# Designing a minibinder against a PepSY-like domain

The target was a putative beta-lactamase-inhibitor-like PepSY-like domain-containing protein from Bacteroidota.

Target sequence: MKIIKTTMAIAIASVMGLTASAQKINSAKVPASVKKSFSLAYPSVKTVKWEKENGGYEAGFKQGNSEMSAFFKADGTQKESETEIKATELPAAVALYVKEHYKGAAIKEAAKITKTATGEINYEAEVKGKDLLFDKDGKFIRIAKD

Starting binder sequence: QDELLDLLLEYYKRQAAESGSSVAFDSFLKLLRQAGDDPKLRDKIMDAAFDLVVAENGPDGEDTRRMAAARERRRQ

This is the structural model for those sequences.
């Protein structure tokens, strides 16, 4: 059982808390264009947590049993979505990378990131408090947050 | 006659059917093909896949227990 999940899409944890940080905001402060785009993309979702960060707006929500997020620019353009996935849904190459570079430390959370404009897929795995980013084939790209 | 490999393949097939995606399964197979006959690399790949099963199912899950037992027999 997963006890506590940091929403990976709301993974606004700054390394030191001094950099850009997400700020929870009331729905009333979210641009109408963003709320319209969200409701068109996710019509069945009734409960949404909004955060403002880095020149845009992030919706955190659930769809079925999946934790999800979606990031929008102020004009309502959706830039990406992120879906929490099972660790076993990651490309096995991710697990091999973690075994080699993190001594097989536990993968605490996993996510699939989709770039809205292109459909490009990335995978994210949380290991030792870091979000490791991988391409669609499980090849390491970079640490997304420390 | 590699019991751990058979269990991992079975797990990946079920996971693919449930999720609608064969990404994890295809990655596992690709890694094994690339390893060829290298027993150390094959063992590492299988252990890494097993680590994912443990991460998702916990140490006491049915799949975890079956694979752990197979893994122990394989080492003997």
């Amino acid at each position: 059982m997963k006890i506590i999940k940091t929403t990976m899409a709301i993974a606004i944890a700054s390394v030191m808390g001094l950099t850009a940080s997400a700020q929870k905001i009331n729905s009333a402060k979210v641009p109408a264009s963003v709320k319209k785009s969200f409701s068109l993309a996710y019509p069945s979702v009734k409960t949404v947590k909004w955060e403002k960060e880095n020149g845009g707006y992030e919706a955190g929500f659930k769809q079925g049993n999946s934790e999800m997020s979606a990031f929008f620019k102020a004009d309502g353009t959706q830039k990406e979505s992120e879906t929490e996935i099972k660790a076993t849904e990651l490309p096995a190459a991710v697990a091999l990378y973690v075994k080699e570079h993190y001594k097989g430390a536990a993968i605490k959370e996993a996510a699939k990131i989709t770039k809205t404009a292109t459909g490009e897929i990335n995978y994210e795995a949380e290991v030792k408090g870091k979000d490791l980013l991988f391409d669609k084939d499980g090849k390491f790209i970079r640490i997304a947050k420390d | 006659q590699d019991e751990l490999l058979d269990l991992l393949l079975e797990y990946y097939k079920r996971q693919a059917a449930e999720s609608g995606s064969s990404v994890a399964f295809d990655s596992f197979l690709k890694l094994l093909r690339q390893a060829g006959d290298d027993p150390k690399l094959r063992d590492k790949i299988m252990d890494a896949a097993f680590d994912l099963v443990v991460a998702e199912n916990g140490p006491d899950g049915e799949d975890t227990r079956r694979m752990a037992a197979a893994r122990e027999r394989r080492r003997q």

Every structure and every verdict on binding here was computed, not measured.

## Contacts around target T88 and L96

The first variant, Y11P+K44Y, was predicted to bind far less tightly than the starting design, which remained the current lead. Binder Y11, on helix 1, had rested against target T88 and hydrogen-bonded to it. Binder K44, on helix 3, had lain against target L96 and formed a salt bridge with target E100. The variant could not be placed reliably on the target. Proline probably disturbed helix 1 besides removing the hydrogen bond, although either edit could have contributed.

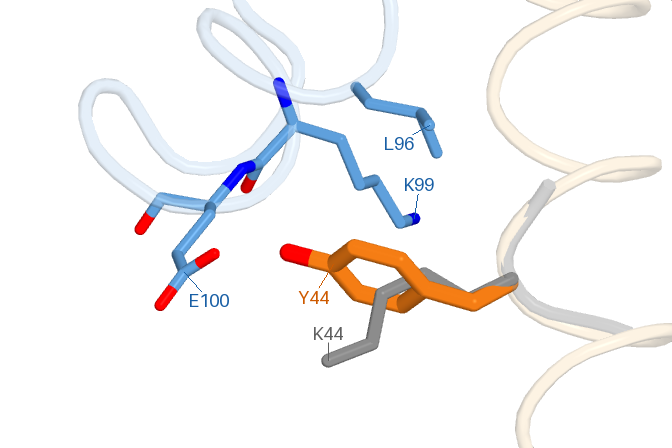
Binder edit K44Y near target L96, K99 and E100, with the old side chain gray, the new one orange and target residues blue. The close-ups each come from a single predicted structure, whose polar contacts are dashed; the text goes by what most predictions agree on, which may be fewer bonds.

In silico, the affinity of F28L+L31R declined sharply relative to the current lead. On binder helix 2, F28 had leaned on target A92, which the smaller leucine only grazed. Binder R31 kept the old leucine's contacts with target A93 and L96 but lost A92. This nonpolar patch probably offered little to compensate for burying a charge.

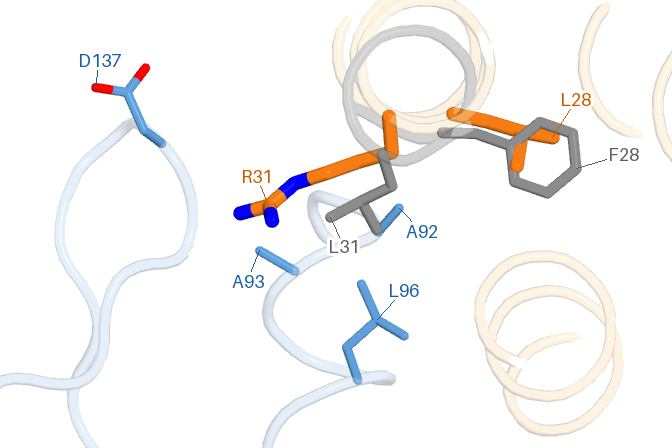
Binder edits L31R and F28L near target A92, A93 and L96.

Against the current lead, V23T+E56Q was computed to be far weaker. Binder V23, on helix 2, had touched target P91, while binder E56, on helix 3, had met target K86 and T88 and hydrogen-bonded to the A87 backbone. No dependable binding geometry emerged. Threonine added polarity beside a nonpolar ring, and glutamine removed a charge that may have strengthened the backbone bond.

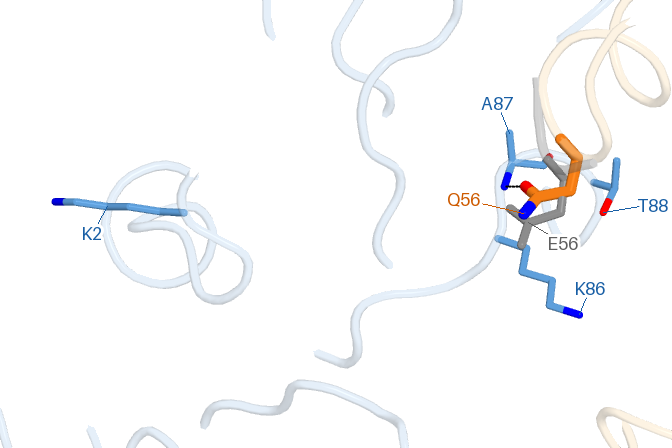
Binder edit E56Q near target K86, A87 and T88.

Following K44E+D47W, the binder was expected to bind less tightly than the current lead. Reversing the charge at binder position 44 removed the salt bridge to target E100 and left only faint contact with target L96 and K99. One turn along helix 3, W47 lay against target K99, which the aspartate had scarcely reached. That added contact did not make the pair favorable.

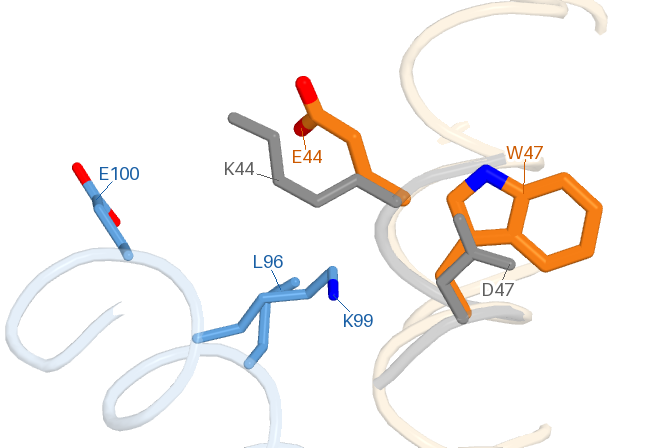
Binder edits K44E and D47W near target L96, K99 and E100.

## The target's K86 to P91 stretch

The modelled affinity of L52E+V53A fell far below that of the current lead. Binder L52, on helix 3, had nestled among target A87, T88 and A95, whereas its neighbor V53 had only brushed T88. The variant's position on the target was uncertain. A plausible cause was the cost of stripping water from a carboxylate in a largely nonpolar site.

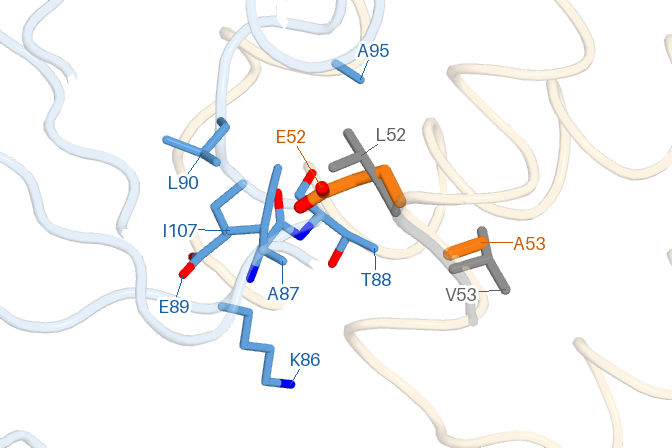
Binder edits L52E and V53A, laid onto the earlier design's pose, near target A87, T88 and A95.

Y12F+D47E, compared with the current lead, was predicted to be much weaker. Binder Y12, on helix 1, had skimmed target T88 and A92, and phenylalanine skimmed only T88. At binder position 47, either acid made marginal contact with target K99. These small contact changes did not explain so large a loss.

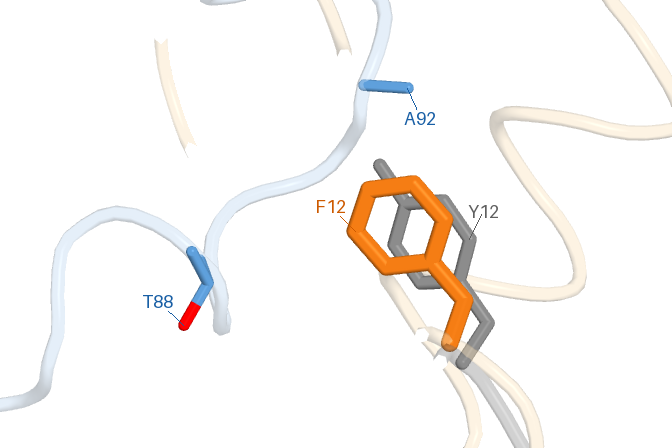
Binder edit Y12F near target T88 and A92.

With Q15L+V23L, the binder was computed to hold the target far less tightly than the current lead. On helix 1, L15 still touched target T88 and E89 but could not make glutamine's hydrogen bond to the T88 backbone. Binder L23 left target P91 for glancing contact with target I121 and Y123. Elsewhere, binder E18 gained a salt bridge to target K86, but binder S27 lost its hydrogen bond to the target's A93 backbone. The bulkier residue at position 23 may have shifted helix 2.

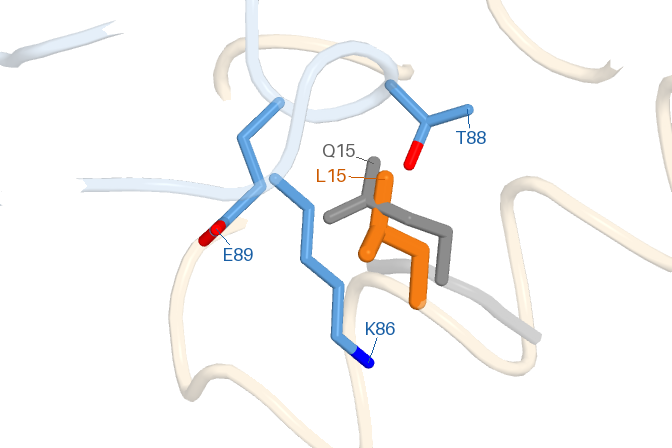
Binder edit Q15L near target K86, T88 and E89.

In silico, the affinity of S19R+E56L dropped steeply from that of the current lead. Binder S19, on helix 1, had hardly reached target E89, while binder E56 had hydrogen-bonded to the target's A87 backbone. A leucine side chain cannot make that bond, which may have mattered. With no trustworthy model of the complex, the arginine's part remained unknown.

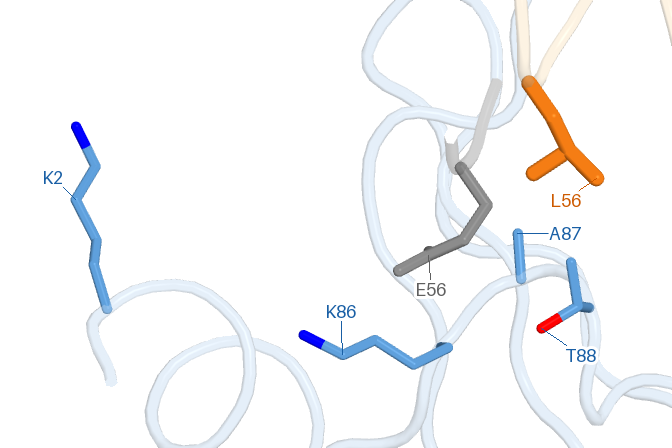
Binder edit E56L near target K86, A87 and T88.

## The surface facing binder helix 3

Set against the current lead, D51R+L52Y was predicted to be far weaker. Binder D51 had formed a salt bridge with target K99, so arginine would have brought like charges together. Tyrosine was perhaps too large for the space that binder L52 had filled among target A87, T88 and A95. Both explanations remained inferences, since the variant found no convincing placement.

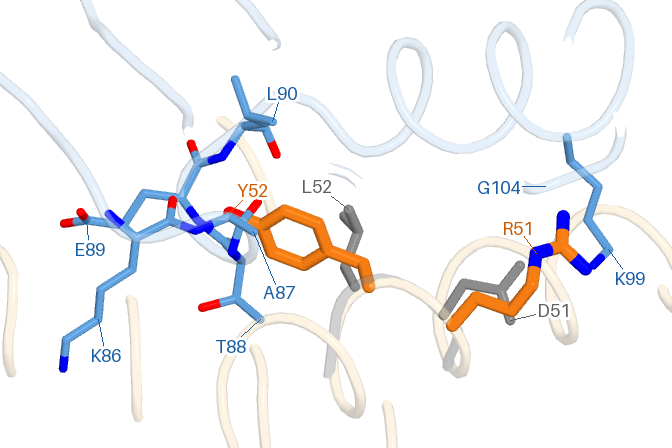
Binder edits L52Y and D51R, laid onto the earlier design's pose, near target A87, T88 and K99.

After A24G+L52A, the binder was expected to bind less tightly than the current lead. On helix 2, G24 traded alanine's contact with target E89 for light touches nearby, and on helix 3, A52 scarcely reached target A87, T88 and A95. Among other shifts, binder S19 gained a hydrogen bond to target E89, while binder F28 and L31 lost their respective contacts with target A92 and L96. Alanine probably left the leucine's site underfilled.

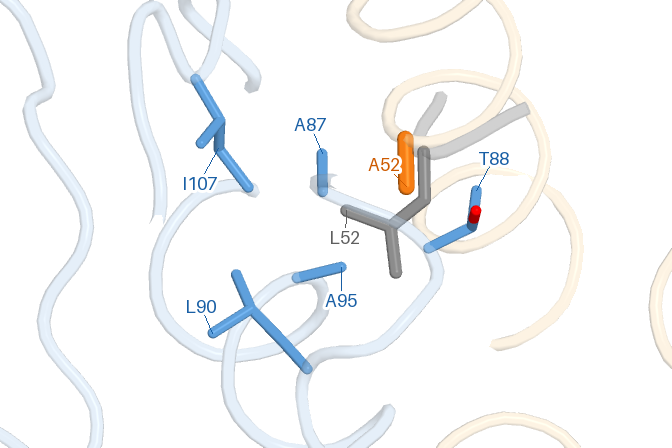
Binder edit L52A near target A87, T88 and A95.

The computed affinity of Q15V+K44E was on par with that of the current lead, and the edits were not kept. Binder V15 preserved contact with target T88 and E89 without the backbone hydrogen bond. Binder E44 gave up the salt bridge and sat near the like-charged target E100. Neither polar interaction therefore seemed essential. This cast suspicion on D47W and V23L in the earlier pairs, although the two edits here might have offset each other.

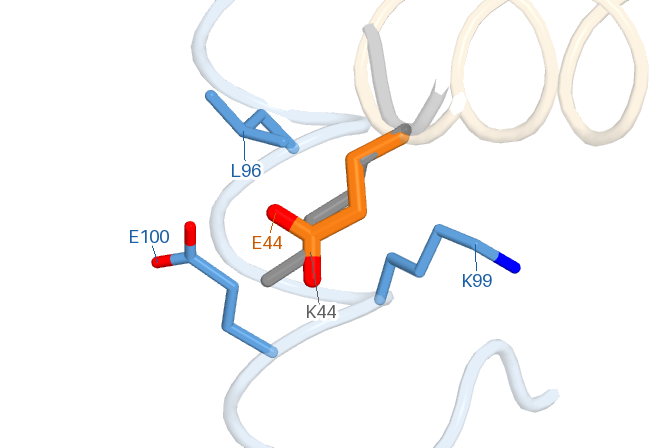
Binder edit K44E near target L96, K99 and E100.

Versus the current lead, L31Y+L52Y was modelled as much weaker. Binder L31 had covered target A92, A93 and L96, and binder L52 had fitted against target A87, T88 and A95. No reliable complex was obtained. These alanine-rich surfaces probably required a close approach that rigid tyrosine rings obstructed.

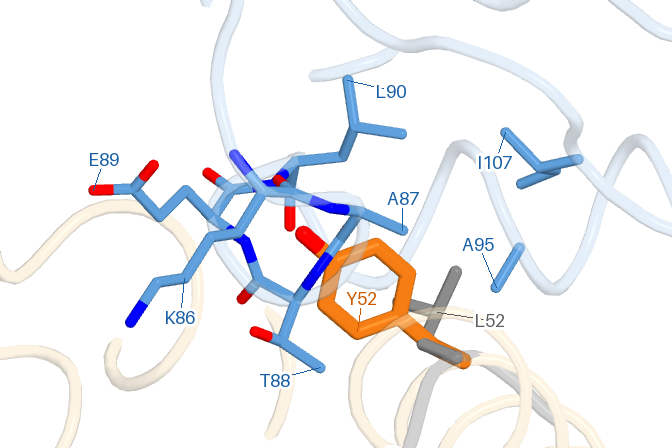
Binder edit L52Y, laid onto the earlier design's pose, near target A87, T88 and A95.

Following E18I+A55P, binding was predicted to be far looser than for the current lead. Binder E18 had only grazed target K86, as binder A55 had target A87 and I107. Such slight contacts hardly explained why the variant had no well-defined placement. More likely, proline distorted helix 3 between binder L52 and E56.

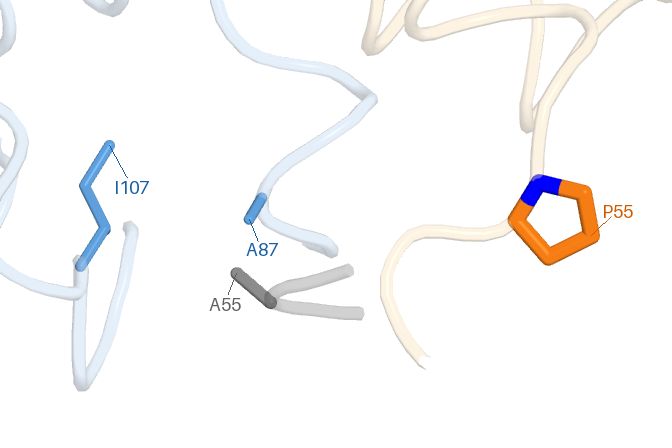
Binder edit A55P, laid onto the earlier design's pose, near target A87 and I107.

In silico, the affinity of D51F+E56D improved over the current lead, and both edits were carried forward. Binder F51 exchanged the salt bridge to target K99 for broad contact with target A95, V98, K99, G104, A105 and I107, a largely nonpolar surface suited to an aromatic ring. Binder D56 kept the hydrogen bond to the target's A87 backbone and added bonds to the backbone and side chain of target T88. The shorter acid apparently fitted the start of that target helix better. Binder V23 lost contact with target P91, and binder S27 lost its bond to target A93. Neither edit was tested alone.

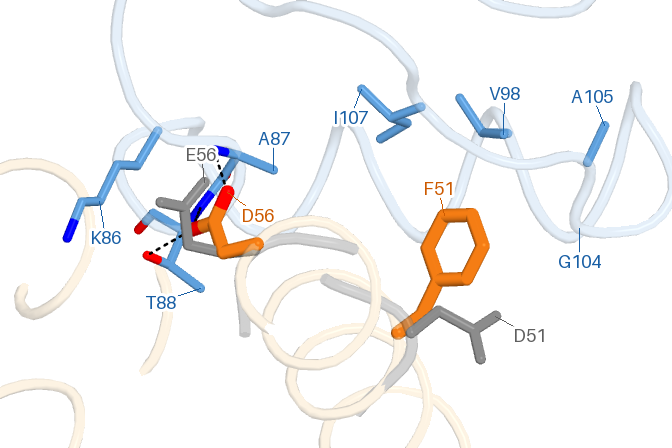
Binder edits E56D and D51F near target A87, T88, V98 and I107.

Against this new current lead, Y12N+F51L was computed to be far weaker. Binder Y12 had lightly touched target T88 and A92, while binder F51 had spread across the patch around target V98 and I107. The variant could not be positioned with confidence. Leucine may have covered that patch poorly, but both variants that replaced Y12 lost heavily, so the asparagine could also have been responsible.

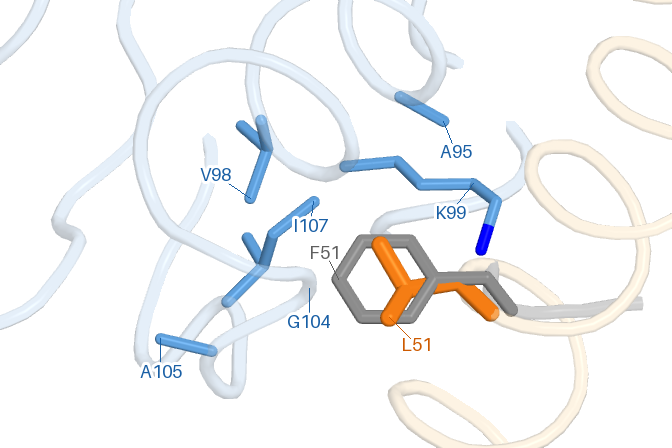
Binder edit F51L near target A95, V98, K99 and I107.

## Around target A87 to L90

With E18L+D56E, the binder was expected to bind much less tightly than the current lead. Binder L18 lost the glutamate's faint contact with target K86. Binder E56 still touched target K86 and T88, but the hydrogen bonds from this position to target A87 and T88 vanished, as did the bond from binder Q15 to the T88 backbone. This suggested that the acid's length mattered, although E18L was not ruled out.

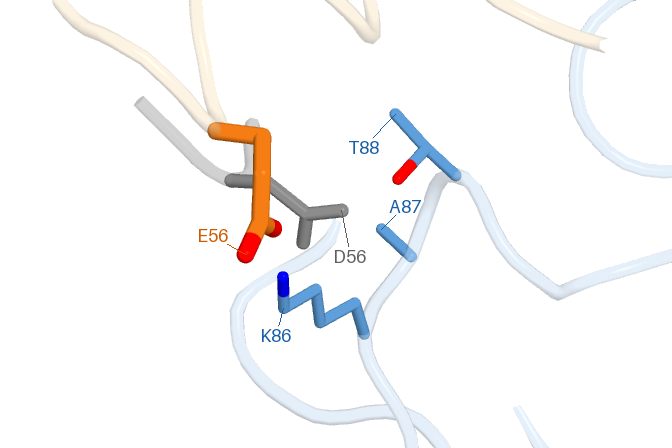
Binder edit D56E near target K86, A87 and T88.

The modelled affinity of A24G+F50L rose above that of the current lead, and both edits were kept. Binder G24 only brushed target T88, E89 and L90, where alanine had rested on E89. Binder position 50, on helix 3, had no lasting target contact before or after. The gains came elsewhere, as binder Y12, V23 and K44 settled against target T88, P91 and L96, respectively. The helices may have reseated slightly. A24G had earlier lost alongside L52A, so its effect could not be separated from those of its partners.

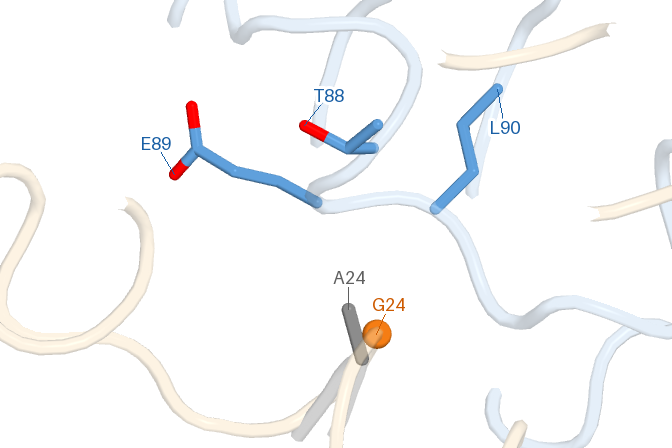
Binder edit A24G near target T88, E89 and L90.

## What this target wants from a binder

The best design overall carried A24G+F50L+D51F+E56D and was predicted to bind far more tightly than the start.

Final binder sequence: QDELLDLLLEYYKRQAAESGSSVGFDSFLKLLRQAGDDPKLRDKIMDAALFLVVADNGPDGEDTRRMAAARERRRQ

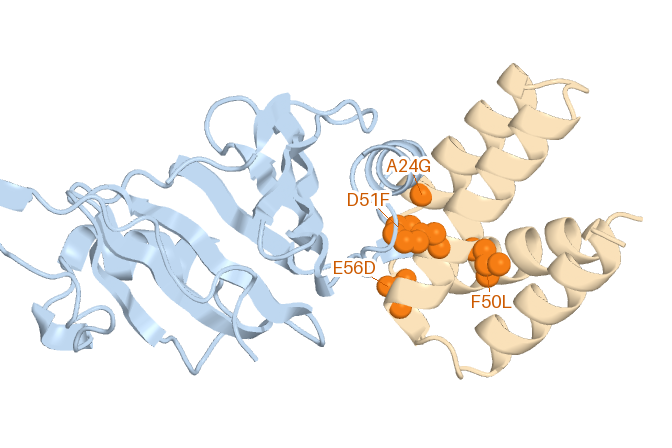
The whole final complex, with the target pale blue, the binder pale orange and side chains that differ from the start as orange spheres.

The predictions favored an interface carried by binder helix 3. They preferred an aromatic ring at position 51 over target V98 and I107, a medium-sized nonpolar leucine at 52 against target A87, T88 and A95, and a short acid at 56 accepting hydrogen bonds from target A87 and T88.

Around that core, the favored design kept binder Y11, Y12 and Q15 against target T88. It covered the target's P91 to L96 stretch with compact nonpolar residues, binder V23, L31 and A48, while binder S27 hydrogen-bonded to the target's A92 backbone. The starting salt bridges appeared dispensable.

Because all edits came in pairs, the warnings were inferences too. The predictions argued against proline within the binder's helices, a charged, tiny or bulky residue at 52, arginine or tyrosine at 31, a neutral residue at 56, and casual replacement of binder Y12 or V23.